# Design review: an antibody Fv against UPF0250 protein COB30_24000

Target, UPF0250 protein COB30_24000 from an Ectothiorhodospiraceae bacterium: MSTDDTDNNGKNNGINNGNNGDRATNRNHSDDLESVIKYPCEFPVKAMGKNDAQLEAAVLDIIHRHAPGLKEGAIKTRPSSNGKYLSITITITAQNRAQLDAIYQELTDCERVLMAL

Starting Fv, numbered sequentially along each chain: VH: QVQLQQSGAELVKPGASVKISCKASGYDFTKHFMNWVKQRPGKGLEWIGQIIPKDSEVNYNGKFKGKATLTADKSSSTAYMQFSSLTSEDSAVYFCARLGHTPDSDETYWGQGTTLTVSS VL: DIQMTQTTSSLSASLGDRVSISCRASQDISSFLNWYQQKPDGTVKLLIHYAKFLASGVPSRFSGSGFGTDYSLTITNLEQEDIATYFCQQLYDDPYTFGAGTKLEIK

A model of the two together, with the target as the first chain:
């Protein structure tokens, strides 16, 4: 018996990152270009691990230390289709690349986080 | 530095079973999902499922549930995918992959692929 | 399941050209999208993650853009080594589905 639980209210969260205006730029020369996100921007940080409350607490602690003052509705959770894993998406206003790098480094170091996106 | 080394090509008959391996090195095998992907010519790529080796929990694409079995051996840092009751539709190249999506691209790695041919 | 559509199955271009390969999701995937290059020998390499970030070692002539449901990969100053098939993949929700691929040939 298999259960496909695909009800996921987070699919239409409307998160729009800061690269909205990036139409293929006319870069005719090789240079140190950038596909760098324009900051500040809304950035949905996603982490996945086993489906338990300790995962949520660990991820929220990491995010809050680097990006305090989350907006209402910034936190979305979705279980995987088999229910064993939990995906947590926290939308932050990312200020610069160093902030994002620090967040992802801590997520990668966190034992409870099995995948960060 | 991170490497995913897959077992060699397989030629098998319909109805047989096969087990493909993916040996990981250069990272903590037990901490990250291992993913499996099927590629048939002209059919693109299909995600089969993922396993976390620490506790052998598996999340399957429903299309492959009952067809593929994902396992892992922590002591050898090797993930396995086994098929049973093979048909010609199972002929494909199969990849293992550690997938991640972070600002640092070091989180995504693919094995070299294993060709499976099911021929009568 | 989230469907990923790459409507162009193949395209031909000249050395030095600019090309864009599109990928559309059947729903908003919040930029959880990777682009991959598969060389003719079958090896697969990450080019772009989170829709816009270049993977380590990828030339800056590759770039990614888009949001919501519509994404694209742009390659400028095409080189011979860019002969490959390009796939998008969403990592928003399982099953983590792929586009059908776009084969690029240099004429």
């Amino acid at each position: 018996m298999s259960t496909d639980d695909t009800d996921n209210n987070g699919k239409n969260n409307g998160i729009n990152n800061g690269n909205n205006g990036d139409r293929a730029t006319n870069r005719n020369h090789s240079d140190d270009l950038e596909s760098v996100i324009k900051y500040p921007c809304e950035f949905p940080v996603k982490a996945m691990g086993k489906n338990d409350a300790q995962l949520e607490a660990a991820v929220l602690d990491i995010i809050h230390r680097h990006a305090p003052g989350l907006k209402e509705g910034a936190i979305k959770t979705r279980p995987s289709s088999n229910g064993k894993y939990l995906s947590i998406t926290i939308t932050i206003t990312a200020q610069n690349r160093a902030q994002l790098d620090a967040i992802y480094q801590e997520l990668t170091d966190c034992e409870r986080v099995l995948m960060a996106l | 530095q991170v490497q995913l080394q897959q077992s060699g090509a397989e030629l098998v008959k319909p109805g047989a079973s096969v087990k493909i391996s993916c040996k990981a090195s250069g990272y903590d095998f037990t901490k990250h999902f291992m993913n499996w992907v099927k590629q048939r010519p002209g059919k693109g790529l299909e995600w089969i499922g993922q396993i976390i080796p620490k506790d052998s929990e598996v999340n399957y694409n429903g299309k492959f549930k009952g067809k593929a079995t994902l396992t892992a051996d922590k002591s050898s840092s090797t993930a396995y995918m086994q098929f049973s009751s093979l048909t010609s539709e199972d002929s494909a190249v199969y990849f293992c992959a550690r997938l991640g999506h972070t600002p640092d691209s070091d989180e995504t790695y693919w094995g070299q692929g294993t060709t499976l041919t099911v021929s009568s | 399941d989230i469907q990923m559509t790459q409507t162009t199955s193949s395209l031909s271009a000249s050395l030095g050209d600019r090309v864009s390969i599109s990928c559309r999701a059947s729903q908003d995937i919040s930029s959880f999208l990777n682009w991959y290059q598969q060389k003719p020998d079958g090896t697969v390499k990450l080019l772009i993650h989170y829709a816009k970030f270049l993977a380590s070692g990828v030339p800056s002539r590759f770039s990614g853009s888009g949001f919501g449901t519509d994404y694209s990969l742009t390659i400028t100053n095409l080189e011979q080594e860019d002969i490959a098939t390009y796939f998008c993949q969403q990592l928003y929700d399982d099953p983590y589905t792929f586009g059908a691929g776009t084969k690029l040939e240099i004429k």

All structures and outcomes here are computed predictions; none comes from an experiment.

Step 1. Should the binder carry VL Lys52His, its predicted affinity holds steady. In CDR-L2, the lysine only grazes target Ser35, and the histidine finds no lasting partner. The pose shifts and VH Lys31 loses its hydrogen bonds to the backbone of target Thr108 and Asp109, apparently at little cost. The starting design remains the parent, the best so far and the base for the next step.

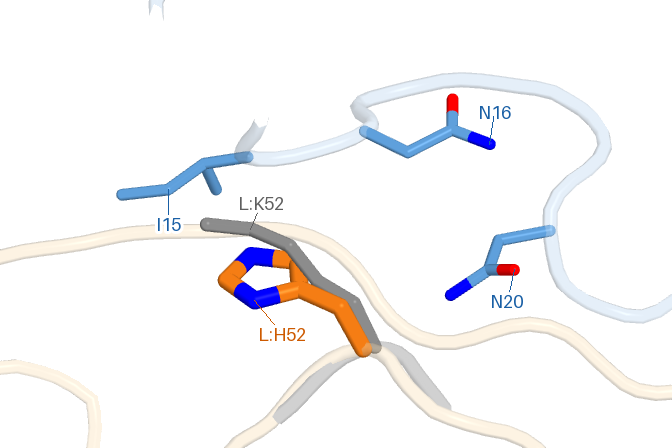
VL Lys52His, with the old binder laid onto the new pose, showing the old side chain in gray, the new in orange, and target Ile15, Asn16 and Asn20 in blue. Here and below, any dashes link polar atoms that lie close in one sampled model; the discussion ignores those that don't recur across predictions.

Step 2. VH Asp104Leu/VL Asp94Lys is predicted to be strongly unfavorable. In the parent, VH Asp104 in CDR-H3 just brushes target Arg97, while VL Asp94 in CDR-L3 hydrogen-bonds to both the backbone and side chain of target Ser81. A lysine side chain cannot accept hydrogen bonds, which may explain the loss, but the variant has no reliable pose to inspect. Both replacements are dropped.

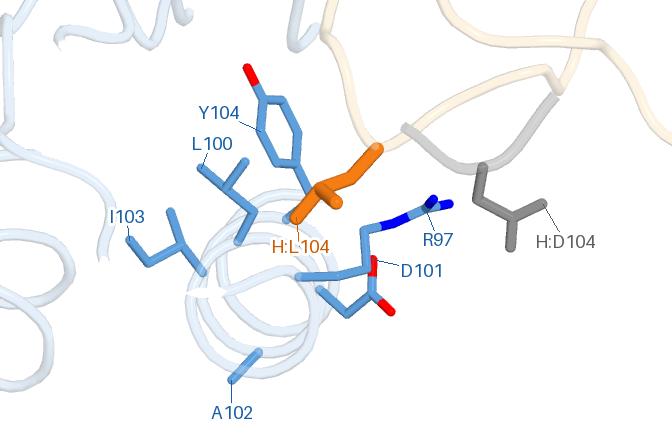
VH Asp104Leu, laid onto the parent's pose, with target Arg97, Asp101 and Tyr104.

Step 3. VL Tyr92Phe, placed in the parent, leaves modelled binding about where it was. This CDR-L3 residue keeps its backbone hydrogen bond to target Lys46 but loses its bonding and packing with target Arg78. The hydroxyl appears dispensable, and the parent stays.

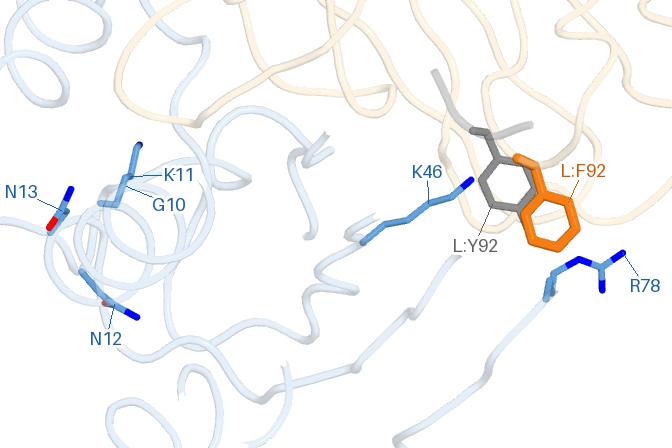
VL Tyr92Phe with target Lys46 and Arg78.

Step 4. Swapping in VH Ile52Asp/Pro103Phe gives a much stronger predicted binder. In CDR-H2, the aspartate preserves isoleucine's packing against target Tyr85 and Leu114 and adds a salt bridge to target Lys50. In CDR-H3, proline rests against target Arg97 and Tyr104, whereas phenylalanine meets the rings of target Phe43 and Tyr104. Charge pairing and aromatic packing could both help, and this step does not separate them. The variant becomes the parent.

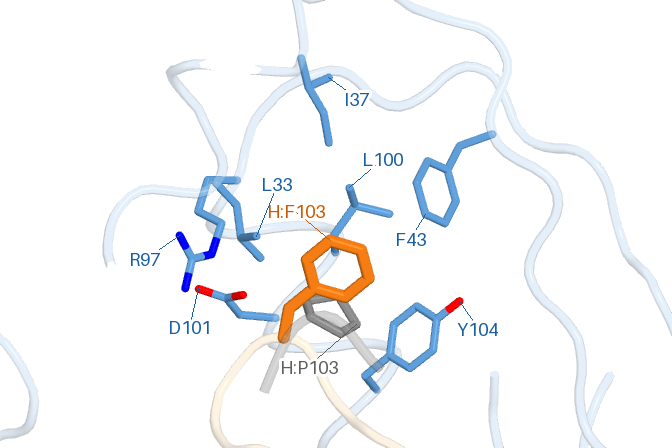
VH Pro103Phe with target Phe43, Arg97 and Tyr104.

Step 5. According to the prediction, the VL Phe53Leu variant binds better than the parent. This CDR-L2 position stays against hydrophobic target Leu33, Val36 and Ile37 but lets go of target Phe43. VH Asp104 gains a salt bridge to target Arg97 as the pose shifts. The smaller side chain may let the Fv settle more comfortably, and it is carried forward.

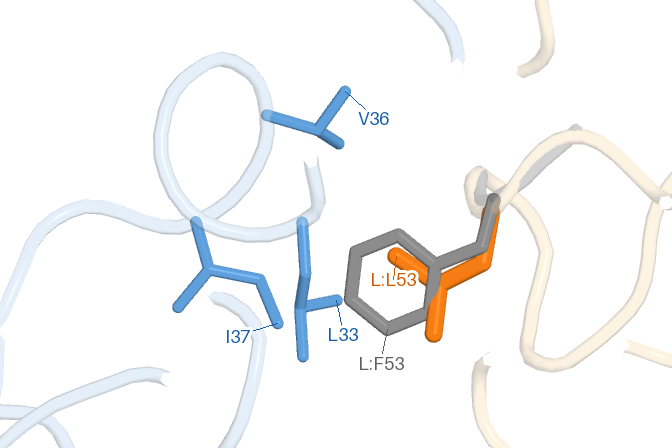
VL Phe53Leu, with the old binder laid onto the new pose, beside target Leu33, Val36 and Ile37.

Step 6. Should the binder carry VH His101Lys, its affinity is expected to stay about level. Either residue bonds backbone to backbone with target Ala116, an interaction that needs no particular side chain. Packing moves from target Leu117 to Thr108, and the VH Asp104 salt bridge disappears. The parent is unchanged.

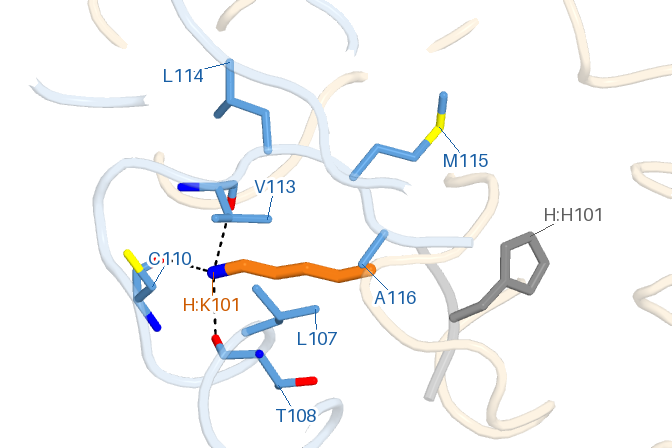
VH His101Lys with target Thr108, Met115 and Ala116.

Step 7. VH Asp52Leu/VL Asp93Asn is computed to be highly unfavorable. Leucine retains contact with target Leu114 but loses target Tyr85 and the salt bridge to target Lys50. In CDR-L3, asparagine reduces the salt bridge with target Arg78 to a hydrogen bond. Removing negative charges opposite basic residues is the likely cause, though each replacement's share is unknown. Neither is kept.

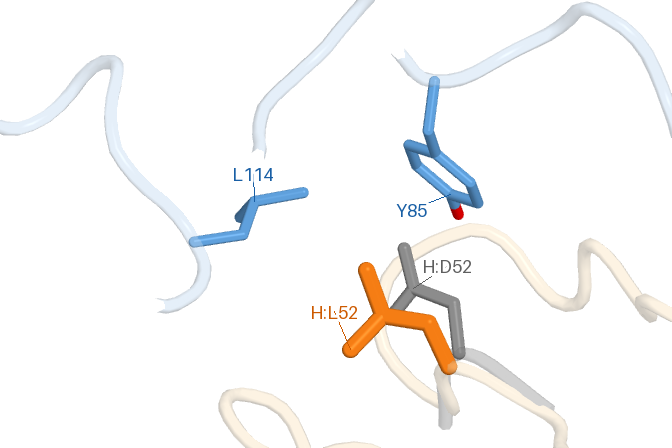
VH Asp52Leu, with the old binder laid onto the new pose, beside target Tyr85 and Leu114.

Step 8. VH His32Thr/VL Tyr50His, placed in the parent, shifts predicted binding favorably. VH position 32, in CDR-H1, only skims target Leu114 before and after. In CDR-L2, histidine keeps tyrosine's contact with target Phe43, and also lies against target Pro44 and hydrogen-bonds to its backbone. VH Lys31 regains its bond to target Thr108, while CDR-H3 sheds some contacts. The compact polar ring may suit this backbone edge, but its effect is not isolated. Both replacements enter the parent.

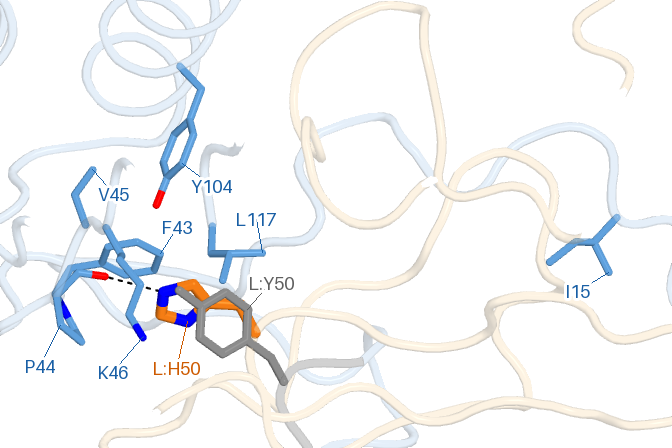
VL Tyr50His with target Phe43, Pro44 and Leu117.

Step 9. Swapping in VH Glu57Asn/VL Phe32Arg leaves a much weaker predicted binder. In CDR-H2, asparagine stays against target Lys84 and Tyr85, trading a backbone hydrogen bond to the tyrosine for a bond to the lysine. In CDR-L1, arginine bonds to the backbone of target Pro44 and Leu117 but gives up phenylalanine's packing with target Lys46 and Thr89. The VH Asp52 salt bridge and the VH His101 bond to target Ala116 also break. Both replacements make the binder more positive near target lysines, which plausibly outweighs the new hydrogen bonds. The parent stands.

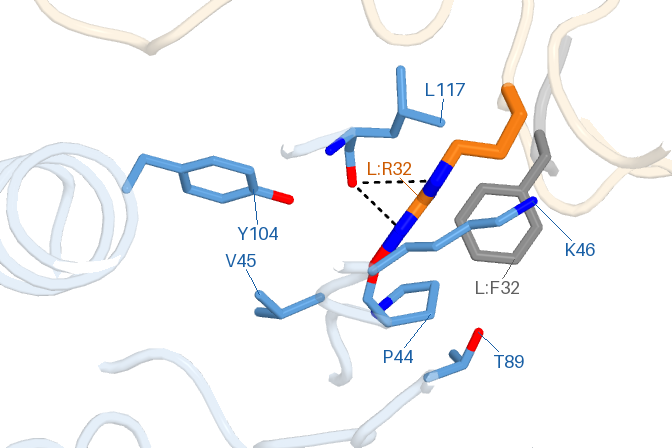
VL Phe32Arg with target Pro44, Lys46, Thr89 and Leu117.

Step 10. According to the prediction, the VL Tyr92Trp variant binds about as well as the parent. The larger ring reaches target Thr89, and its backbone gains a bond to target Arg78. These gains may be offset as VL Leu91 loses its bond to target Lys46 and VH Lys31 its bond to target Thr108. Tyrosine stays.

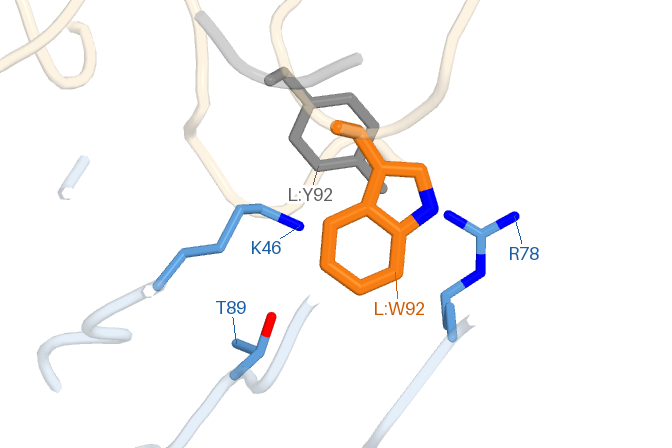
VL Tyr92Trp with target Lys46, Arg78 and Thr89.

Step 11. Should the binder carry VH Asn59Ser/Phe103Tyr, its predicted affinity falls. In CDR-H2, serine still hydrogen-bonds to target Asn82 but lacks asparagine's packing against target Asn82 and Tyr85. The new tyrosine contacts target Asp101 instead of Tyr104. Either loss of packing could be responsible, and neither replacement is retained.

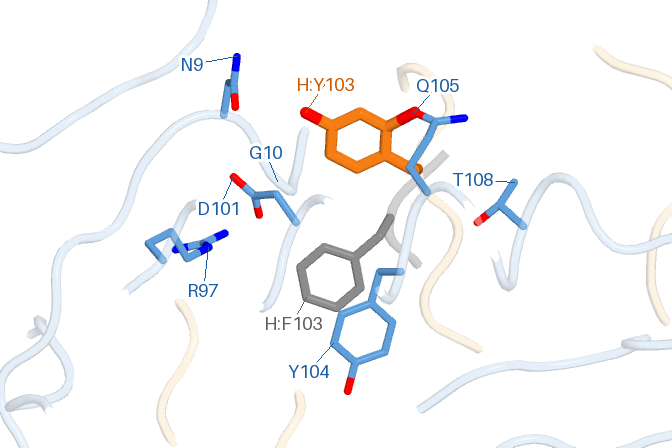
VH Phe103Tyr with target Arg97, Asp101 and Tyr104.

Step 12. VL Leu91Ile/Asp94Gly is modelled as strongly unfavorable. Isoleucine still touches target Leu117 but loses the backbone bond to target Lys46. Glycine abandons target Ser81, and VH Asn59 loses its hold on target Asn82; new contacts from VL His50 do not compensate. Since the same Lys46 bond disappears without net cost in step 10, the missing aspartate is the likelier cause, though it is not tested alone. The parent is kept.

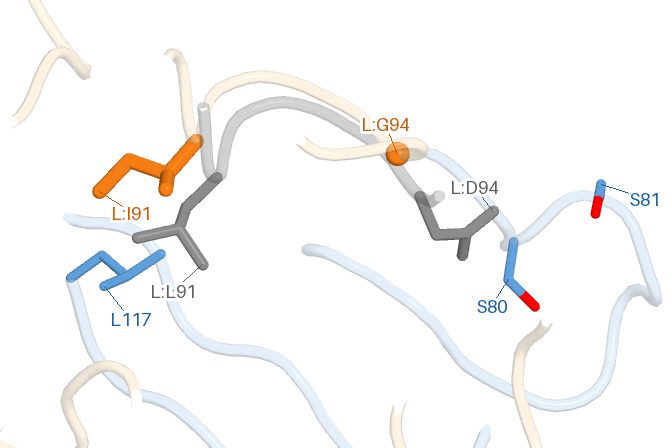
VL Leu91Ile/Asp94Gly with target Ser80, Ser81 and Leu117.

Step 13. VH Phe103Ile, placed in the parent, leaves predicted binding essentially unchanged. Isoleucine maintains the contact with target Tyr104 and also reaches target Arg97, suggesting that nonpolar packing suffices without an aromatic ring. Phenylalanine remains.

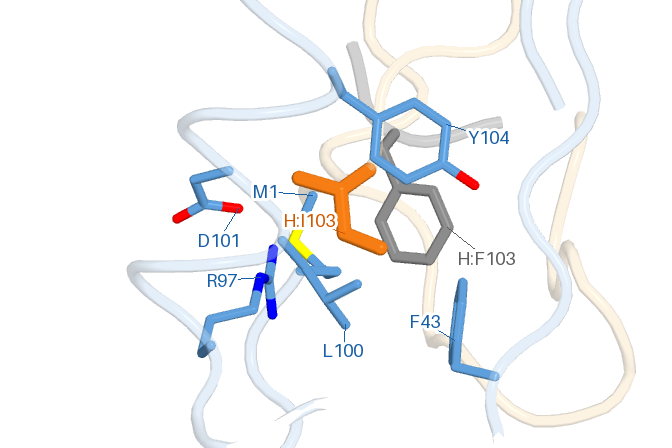
VH Phe103Ile with target Phe43, Arg97 and Tyr104.

Step 14. Swapping in VH Asn59Gly/VL Leu54Thr yields a weaker predicted binder. Glycine loses the hydrogen bond to the backbone of target Asn82 and scarcely reaches that residue or target Tyr85. VL position 54, in CDR-L2, goes from no stable contact to a glancing one with target His29. Together with step 11, this points toward the asparagine, although neither step isolates it. Both replacements are dropped.

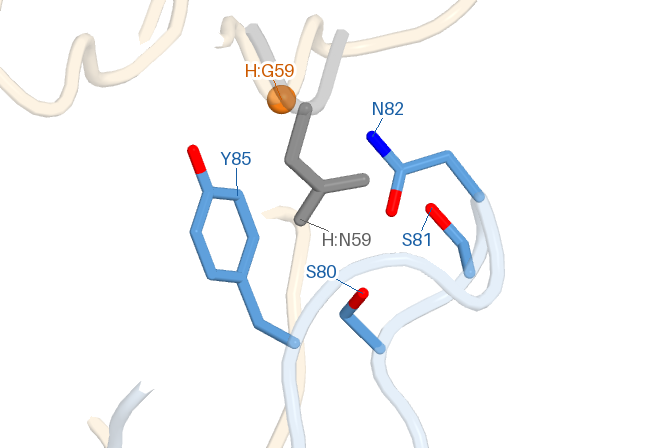
VH Asn59Gly with target Ser81, Asn82 and Tyr85.

Step 15. According to the prediction, the VH Val58Asn/Asp104Tyr variant binds much as the parent does. VH position 58, in CDR-H2, keeps its backbone bond to target Asn82. Where aspartate only grazes target Gln105, tyrosine lies against target Arg27, His29 and Gln105, while VL Leu91 loses contact with target Leu117. The contacts do not clearly explain why the added packing brings no gain. The parent stays.

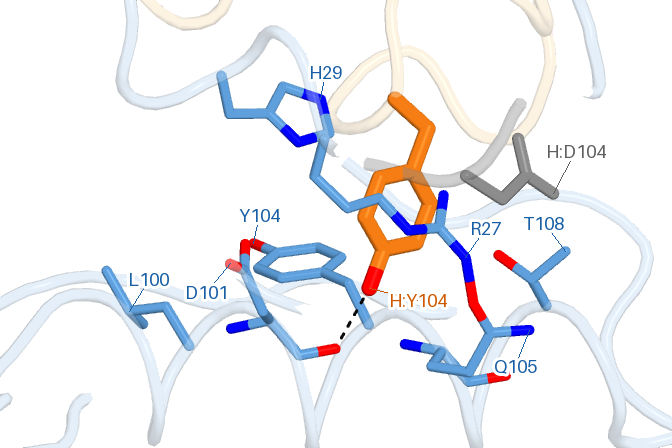
VH Asp104Tyr, with the old binder laid onto the new pose, beside target Arg27, His29 and Gln105.

The best design overall comes from step 8. It carries VH His32Thr/Ile52Asp/Pro103Phe and VL Tyr50His/Phe53Leu, has a confidently modelled interface, and is predicted to bind far better than the start.

Final Fv: VH: QVQLQQSGAELVKPGASVKISCKASGYDFTKTFMNWVKQRPGKGLEWIGQIDPKDSEVNYNGKFKGKATLTADKSSSTAYMQFSSLTSEDSAVYFCARLGHTFDSDETYWGQGTTLTVSS VL: DIQMTQTTSSLSASLGDRVSISCRASQDISSFLNWYQQKPDGTVKLLIHHAKLLASGVPSRFSGSGFGTDYSLTITNLEQEDIATYFCQQLYDDPYTFGAGTKLEIK

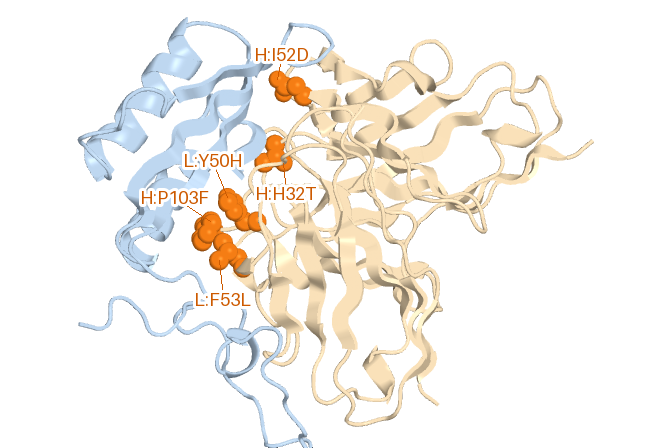
The final complex, with the target pale blue, the binder pale orange and side chains that differ from the start as orange spheres.

Against this target, the predictions favor acidic side chains facing its basic and polar sites: VH Asp52 and Asp55 at target Lys50, VL Asp93 at target Arg78, and VL Asp94 at target Ser81. They also favor VH Asn59, which both bonds and packs at target Asn82, and VL His50 beside the backbone of target Pro44. These preferences are inferred from contacts and paired replacements.

Nonpolar packing carries much of the remaining modelled interface: VH Phe33 against target Met48, Tyr85, Leu114 and Met115, and VL Phe32 against target Pro44, Lys46 and Leu117. Leucine is favored over phenylalanine at VL 53, near target Ile37, while phenylalanine or isoleucine serves at VH 103, against target Tyr104. VL 92 and VH 101 bond through their backbones and tolerate the side chains tried.

The predictions weigh against neutralizing or reversing the interface acids, adding positive charge near target lysines, and shortening VH Asn59. Extra bulk at VL 92 or VH 104 adds contacts without an evident gain in predicted binding.